User: What is the target, and where does this antibody Fv sit on it?

Target: MTLEESFLVITAVHGGNPLDYVRDTVLLQSALDRPTATLFGRDAYPDVYAKGAALLHSLLRNHALLDGNKRTGWIICALFFRLNGYEEHYDEDAMFDTILAIAEGELQEVGDIAQRLSVWFTPVVRG

Starting design: VH: QVQLVQSGAEVKKPGASVKVSCKAFGYTLTSYIMHWVRQAPGQGLEWVGWIIPALGIANYAQKFQGRVTMTRDTSISTAYMELSRLRSDDTAVYYCARLNILNQAFDIWGQGTMVTVSS VL: DIQMTQSPSSVSASVGDRVTIACRASESVKNYLNWYQQRPGKAPQLLIYAASTLQSGVPSRFSGSGSGTDFTLTINSLQPEDFATYYCQQQVKVPLTFGGGTKLEIK

A model of the two together, with the target as the first chain:
């Protein structure tokens, strides 16, 4: 997902100007690039859940979004999975608990975040 | 010149499906959000949903969930709205409208597609 | 959901008159309020965005004002081509919602 695509997403989901939700476009771009990060010529995040976890972790921790817009970070993450052929199965309370745990530093490891995401995002069976 | 050109009028029976096309001319389809809005005869405007053509992602108003599918073919600069299990109260003119992210408004509208659902 | 209420539902006026149309939102829409004109048998056309900014090509006799929850569209010196239905629309929160419309009849 490019920075420009993220602005389309923010406007489509929230309405209004996407800059009302973004503190720092450079940090937002950095978060959006994290799923494609490489280490020693290999993907730093080898599967879709690790990629999504890295994305969500960066969005919630790097201050790219304005205060109070943690839900925007989740929406971008959910759309990352949808773009990769996944469908969502979560409830709002579990979502908010996970967002807070990441934002407060209680849930830090990409592997642990990926495990939680794997319960809520599953491959679309058809097409 | 920038315009949206929609497919022609359709007459359908209850329970059928309809697929309306919206072809973009004079601009890059993937640089904007496309919305669909309908208007029953003599009635106001009702938002149906949006698609982000760059991503192929769509979202629908709650009353249309499970019956509407929005898609696109970027190779021919065309967006689509398909409505299934048609009812007589789906009789309306269906519009595609481009959202301009800079002014946050629908700055270009298609000419509309009349869909009539009758027994 | 944000409810948009327009008044009046219809108005009859003469060429040259000043006409005012009101739009109220059930919660703040800041300045993300748009006005559309729909002539009979035609698609809507954007008149005003951001509450008060005229779209390119719109005559200066149209003006918009307001912010937050209360908005007004004004037509100074009504012309025959202004016979249409006018809709307000909020662009701050999905689902996007329209006012019920105001039908302007020239008489």

Model: The target is a Fido domain-containing protein from Leifsonia. The site spans a helix from Glu4 to His14, the following stretch from Gly15 to Asp20, and helical residues Leu79, Arg82 and Leu83. Every structure here, and every gain or loss, is a computational estimate rather than a measurement.

H: and L: mark the binder's heavy and light chains, and target residues have no prefix. Numbering is sequential along each chain. Each variant is compared with the reference, the best design so far.

User: How does H:alanine 54 to histidine change binding?

Model: It erodes predicted binding, so the start remains the reference. H:Ala54, in CDR-H2, only grazes Glu5. The histidine variant cannot be placed reliably, so a lack of room for the ring is only a guess.

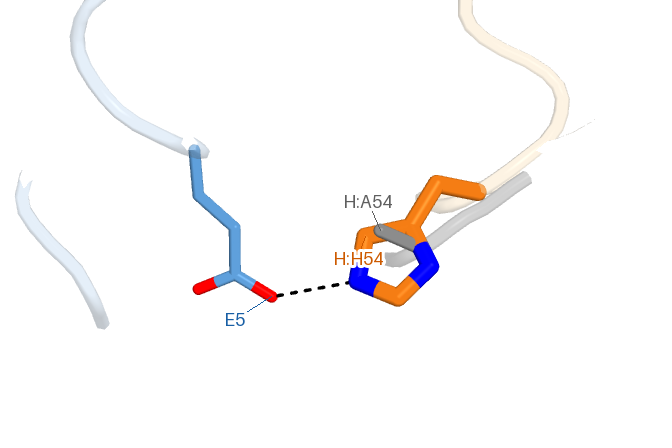
H:alanine 54 to histidine near Glu5, with the old side chain gray, the new one orange and the target blue. In every panel, a dashed line is a polar contact in that particular model; the text counts only contacts that most of the models share.

User: Would H:leucine 99 to asparagine tighten or loosen the grip?

Model: It is predicted to tighten it, and this variant becomes the reference. H:Leu99, in CDR-H3, brushes Thr11, while asparagine makes no lasting target contact. The binder shifts: H:Trp50 leaves Ala12 to lie against Thr11 and Gly15, hydrogen bonding to the Gly15 backbone. The benefit therefore seems indirect.

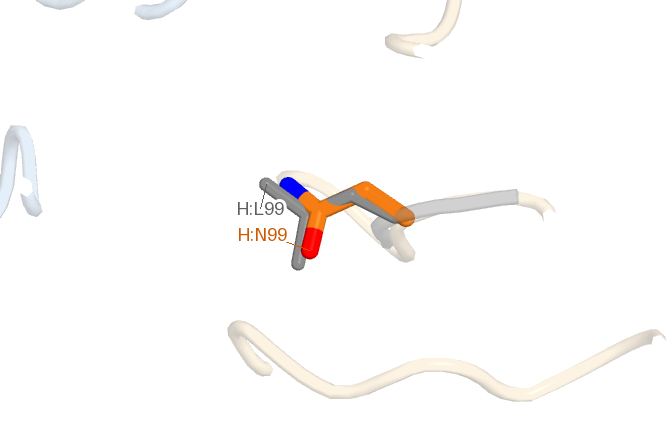
H:leucine 99 to asparagine, with the old binder laid onto the new pose.

User: Could combining H:tryptophan 50 to histidine, L:tyrosine 32 to tryptophan, L:glutamine 91 to asparagine and L:valine 92 to tyrosine cost some grip?

Model: Yes, the modelled grip loosens greatly, and the reference stays. In the reference, H:Trp50 holds Thr11 and Gly15, L:Tyr32 rests on Asn17, Leu19 and Asp20, and the backbones of L:Gln91 and L:Val92 hydrogen bond to Asn17. The variant has no dependable pose, and no single mutation can be blamed.

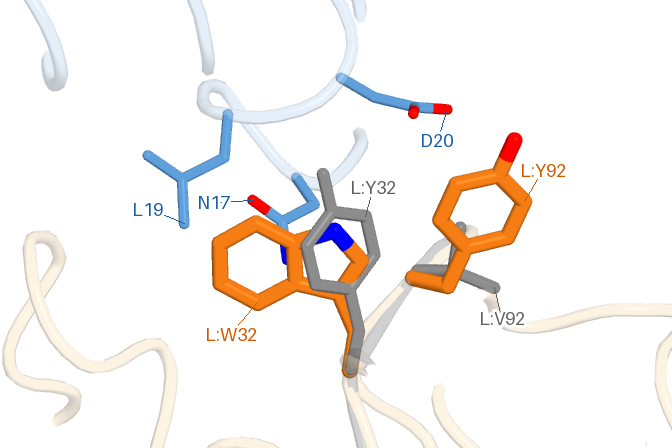
L:tyrosine 32 to tryptophan and L:valine 92 to tyrosine, overlaid on the reference pose near Asn17, Leu19 and Asp20.

User: Does the H:serine 31 to lysine variant lose affinity?

Model: Yes, predicted affinity is lost, so the variant is set aside. H:Ser31, in CDR-H1, lightly touches Glu4 and Leu8. Lysine could in principle pair with Glu4, but here it only skims Leu8. Packing of H:Leu102 on Leu3 and L:Tyr32 on Asp20 also disappears, which may explain the drop.

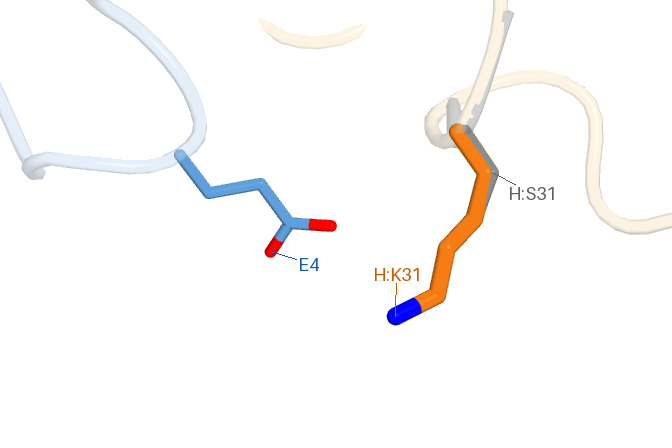
H:serine 31 to lysine near Glu4, with the old binder laid onto the new pose.

User: Rate H:isoleucine 57 to tyrosine: helps, hurts, or neutral?

Model: It hurts badly in the prediction, and the reference stands. H:Ile57, in CDR-H2, just reaches Ala12, whereas tyrosine lies against Leu79. The binder shifts, returning H:Trp50 from Thr11 and Gly15 to Ala12. These traded contacts do not clearly explain so large a loss.

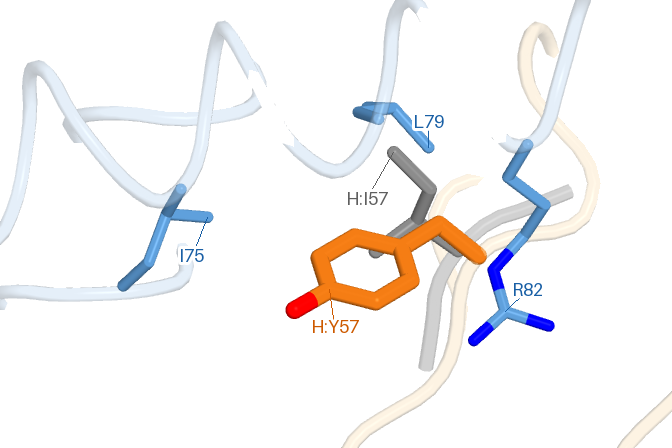
H:isoleucine 57 to tyrosine, shown in the new pose with Ile75, Leu79 and Arg82.

User: Do H:alanine 54 to tryptophan, H:leucine 55 to methionine, L:tyrosine 32 to asparagine and L:glutamine 91 to asparagine together weaken or strengthen the grip?

Model: They sharply weaken the predicted grip, and none is kept. In the reference, both heavy-chain residues graze Leu8, and both light-chain residues engage Asn17. No trustworthy pose emerges for the variant. Added bulk beside the helix and the lost aromatic ring over the loop are both possible causes.

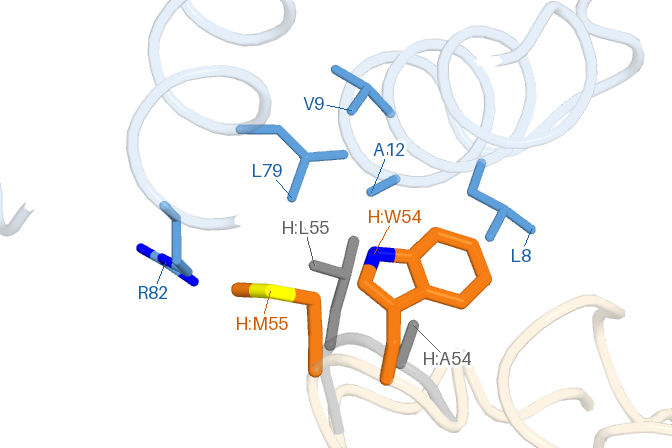
H:alanine 54 to tryptophan and H:leucine 55 to methionine, overlaid on the reference pose near Leu8, Val9, Ala12, Leu79 and Arg82.

User: Briefly, how does binding change with H:isoleucine 52 to glutamine, H:leucine 102 to isoleucine, L:tyrosine 32 to threonine and L:glutamine 91 to serine?

Model: Computed binding erodes severely, leaving the reference unchanged. H:Ile52 covers Leu8, Thr11 and Ala12, while H:Leu102 meets Leu3, Glu4 and Phe7. Polar glutamine may suit that largely nonpolar helix face poorly, and threonine lacks the reach of L:Tyr32. The variant's placement is too uncertain to confirm either idea.

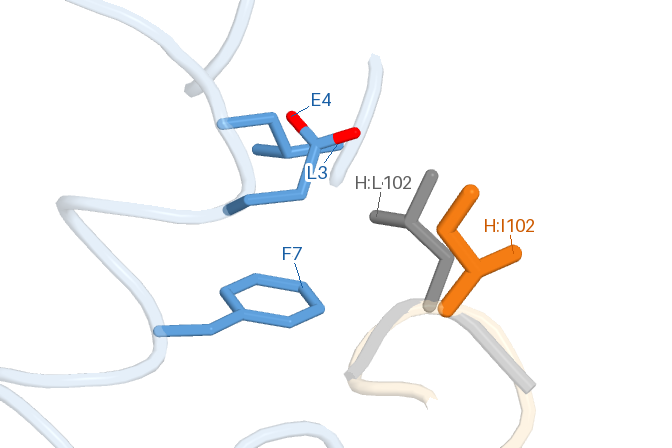
H:leucine 102 to isoleucine, overlaid on the reference pose near Leu3, Glu4 and Phe7.

User: Would H:serine 31 to lysine, H:tyrosine 32 to histidine, H:isoleucine 101 to leucine and L:valine 92 to serine tighten or loosen the grip?

Model: Together they tighten the modelled grip, and all four enter the reference. The pose shifts, bringing H:Trp50 back to Ala12. H:Lys31 forms a salt bridge with Glu4, which serine only brushes. H:Leu101 keeps isoleucine's contacts with Phe7 and Leu8 but exchanges Glu4 for Thr11 and Pro18. H:His32 grazes Leu8 as tyrosine does, and L:Ser92 gives up valine's backbone hydrogen bond with Asn17.

The charge pair and nonpolar packing plausibly help, but no mutation earns the credit individually. Since the lysine alone is unfavorable, any benefit from it probably depends on its companions or the pose.

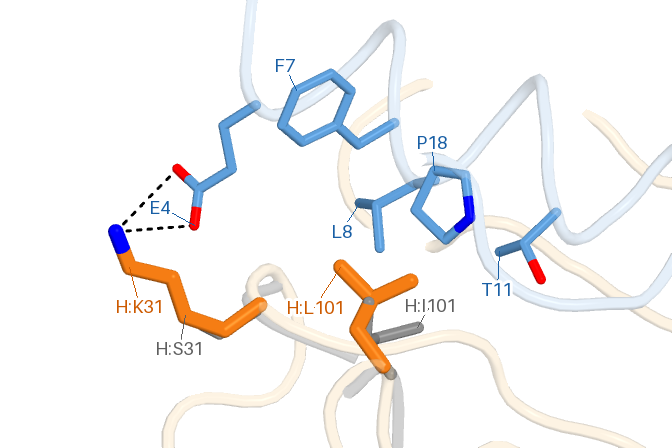
H:isoleucine 101 to leucine and H:serine 31 to lysine, shown in the new pose with Glu4, Phe7, Leu8, Thr11 and Pro18.

User: Could H:isoleucine 57 to phenylalanine cost the binder some grip?

Model: No, the predicted grip tightens, making this the reference. Isoleucine by now rests on Leu79, and phenylalanine adds Arg82, whose long side chain can lie along a ring. Tyrosine's poor showing here may reflect its hydroxyl or the different reference it is built on.

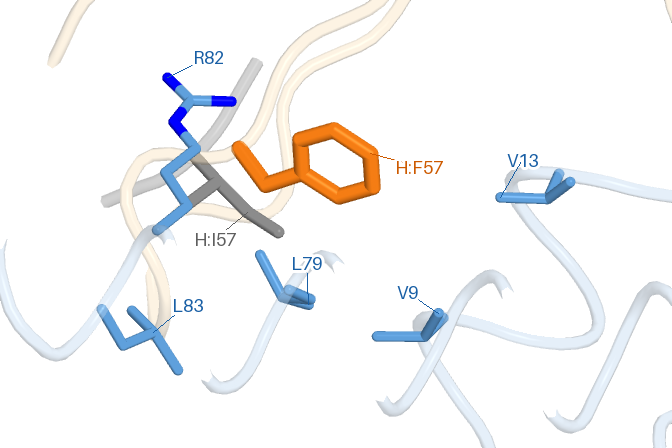
H:isoleucine 57 to phenylalanine among Val9, Val13, Leu79, Arg82 and Leu83.

User: Does the L:tyrosine 32 to glutamate variant lose affinity?

Model: Yes, much predicted affinity is lost, so tyrosine stays. This CDR-L1 ring covers Gly16, Asn17 and Asp20, and hydrogen bonds to Asp20 and the Asn17 backbone. Glutamate forfeits those contacts and puts a negative charge beside Asp20, probably repelling it. A new salt bridge from L:Lys30 to Asp20 does not compensate.

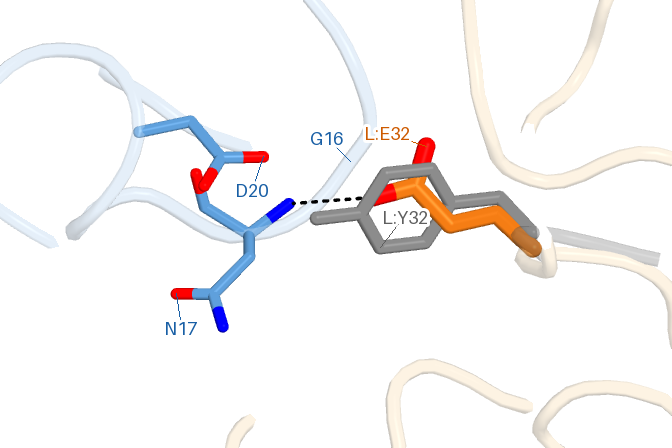
L:tyrosine 32 to glutamate beside Gly16, Asn17 and Asp20.

User: Does L:lysine 30 to histidine help, hurt, or make no difference?

Model: It hurts computed binding greatly, so lysine stays. L:Lys30 makes only glancing contact with Asp20, and histidine has no stable target contact. Packing also lapses between L:Tyr32 and Asp20, H:Trp50 and Val13, and H:Leu101 and Pro18. A positive charge near Asp20 may matter more than the light contact suggests.

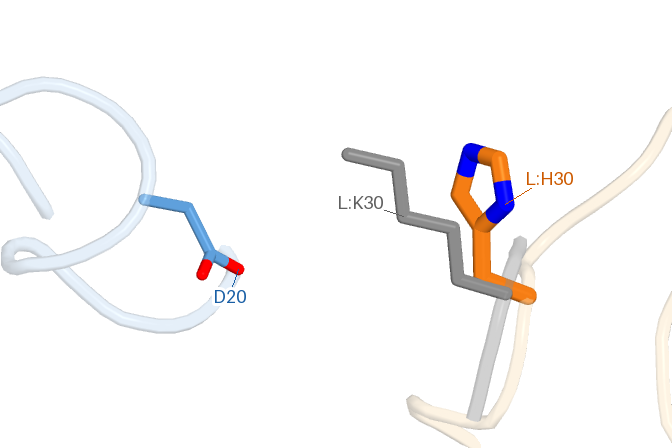
L:lysine 30 to histidine near Asp20.

User: Is the grip weakened or strengthened by H:threonine 30 to arginine, H:lysine 31 to serine, H:isoleucine 33 to leucine and H:phenylalanine 57 to glycine?

Model: It is predicted to be much weaker, and the reference holds. Serine drops the Glu4 salt bridge, and glycine abandons Leu79 and Arg82. In a shifted pose, H:Leu33 meets Thr11 instead of Leu8 and Ala12, while H:Arg30, like threonine, remains peripheral. The lost charge pair and ring are likely contributors, though neither is isolated.

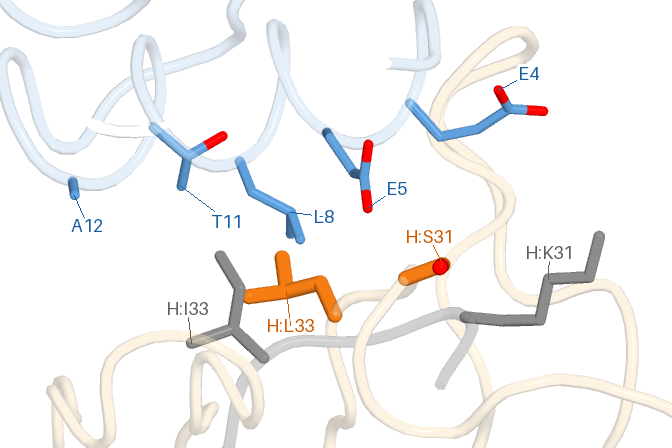
H:isoleucine 33 to leucine and H:lysine 31 to serine beside Glu4, Glu5, Leu8, Thr11 and Ala12.

User: What happens to binding with H:alanine 54 to tyrosine, H:phenylalanine 57 to glutamate, H:glutamine 104 to aspartate and L:tyrosine 32 to threonine?

Model: Expected binding erodes steeply, and nothing carries forward. In the reference, H:Ala54 sits against Glu5, and H:Gln104 hydrogen bonds to Thr11 and touches Gly16. Aspartate may be too short for that bond, and the rings facing Leu79 and Asn17 are both gone. Without a reliable pose, these explanations remain tentative.

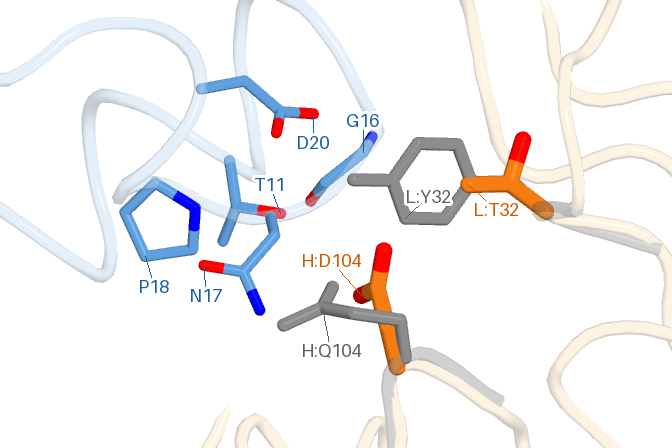
L:tyrosine 32 to threonine and H:glutamine 104 to aspartate, overlaid on the reference pose near Thr11, Gly16, Asn17, Pro18 and Asp20.

User: Would H:lysine 31 to glutamine, H:histidine 32 to glutamate, H:tryptophan 50 to methionine and L:serine 92 to tyrosine tighten or loosen the grip?

Model: They loosen the modelled grip markedly, so the reference remains. H:Gln31 and H:Glu32 lose touch with the target, ending the Glu4 salt bridge. H:Met50 still meets Ala12, but lacks tryptophan's hydrogen bond to that backbone and its Val13 contact. L:Tyr92, like serine, only skims His14 to Gly16. The lost polar interactions may matter, but the mutations' effects cannot be separated.

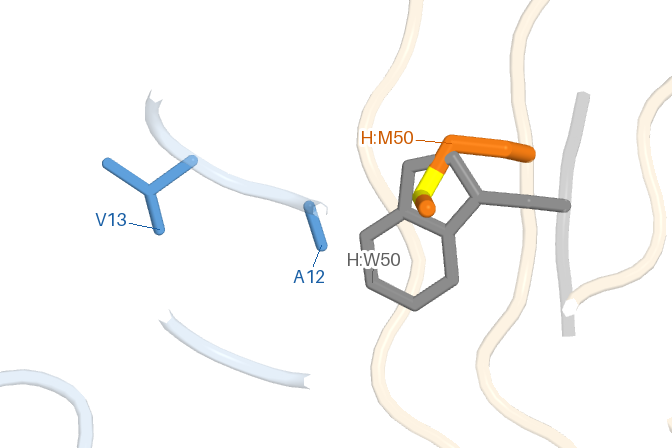
H:tryptophan 50 to methionine beside Ala12 and Val13.

User: Which design is best overall?

Model: The H:isoleucine 57 to phenylalanine variant, which also carries H:Lys31, H:His32, H:Asn99, H:Leu101 and L:Ser92. It is predicted to bind far better than the start, with a confidently modelled interface.

Final design: VH: QVQLVQSGAEVKKPGASVKVSCKAFGYTLTKHIMHWVRQAPGQGLEWVGWIIPALGFANYAQKFQGRVTMTRDTSISTAYMELSRLRSDDTAVYYCARNNLLNQAFDIWGQGTMVTVSS VL: DIQMTQSPSSVSASVGDRVTIACRASESVKNYLNWYQQRPGKAPQLLIYAASTLQSGVPSRFSGSGSGTDFTLTINSLQPEDFATYYCQQQSKVPLTFGGGTKLEIK

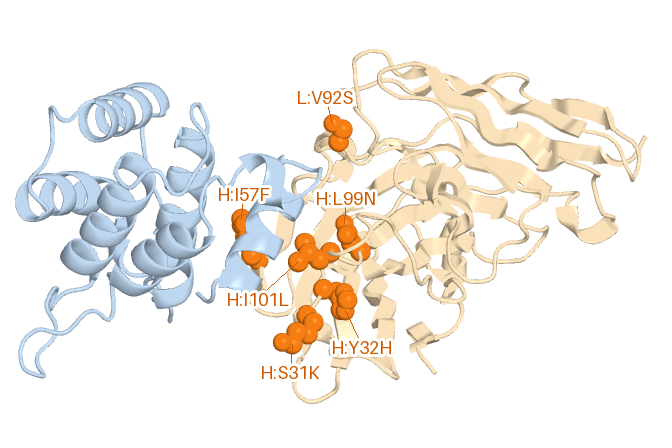
The final complex, with the target pale blue, the binder pale orange and side chains that differ from the start as orange spheres.

User: What does this target want from a binder?

Model: The predictions favor nonpolar side chains along the helix from Phe7 to Val13, supplied by H:Ile33, H:Ile52, H:Leu101 and H:Trp50, which also donates a hydrogen bond to the Ala12 backbone. H:Phe57 and H:Leu55 extend that cover to Leu79, Arg82 and Leu83. L:Tyr32 provides a hydrogen-bonding ring at Asn17 and Asp20, H:Gln104 bonds to Thr11, and L:Gln91 and L:Val94 pair backbone to backbone with Gly16 and His14. Lysines suit the acidic edges: L:Lys30 near Asp20 and, in the final combination, H:Lys31 at Glu4.

The predictions disfavor a negative charge beside Asp20, histidine in place of L:Lys30 or H:Ala54, and H:Tyr57 in the setting tried. Variants that replace H:Trp50, H:Phe57 or L:Tyr32 all fare far worse, though only for L:Tyr32 is that loss shown by a single mutation.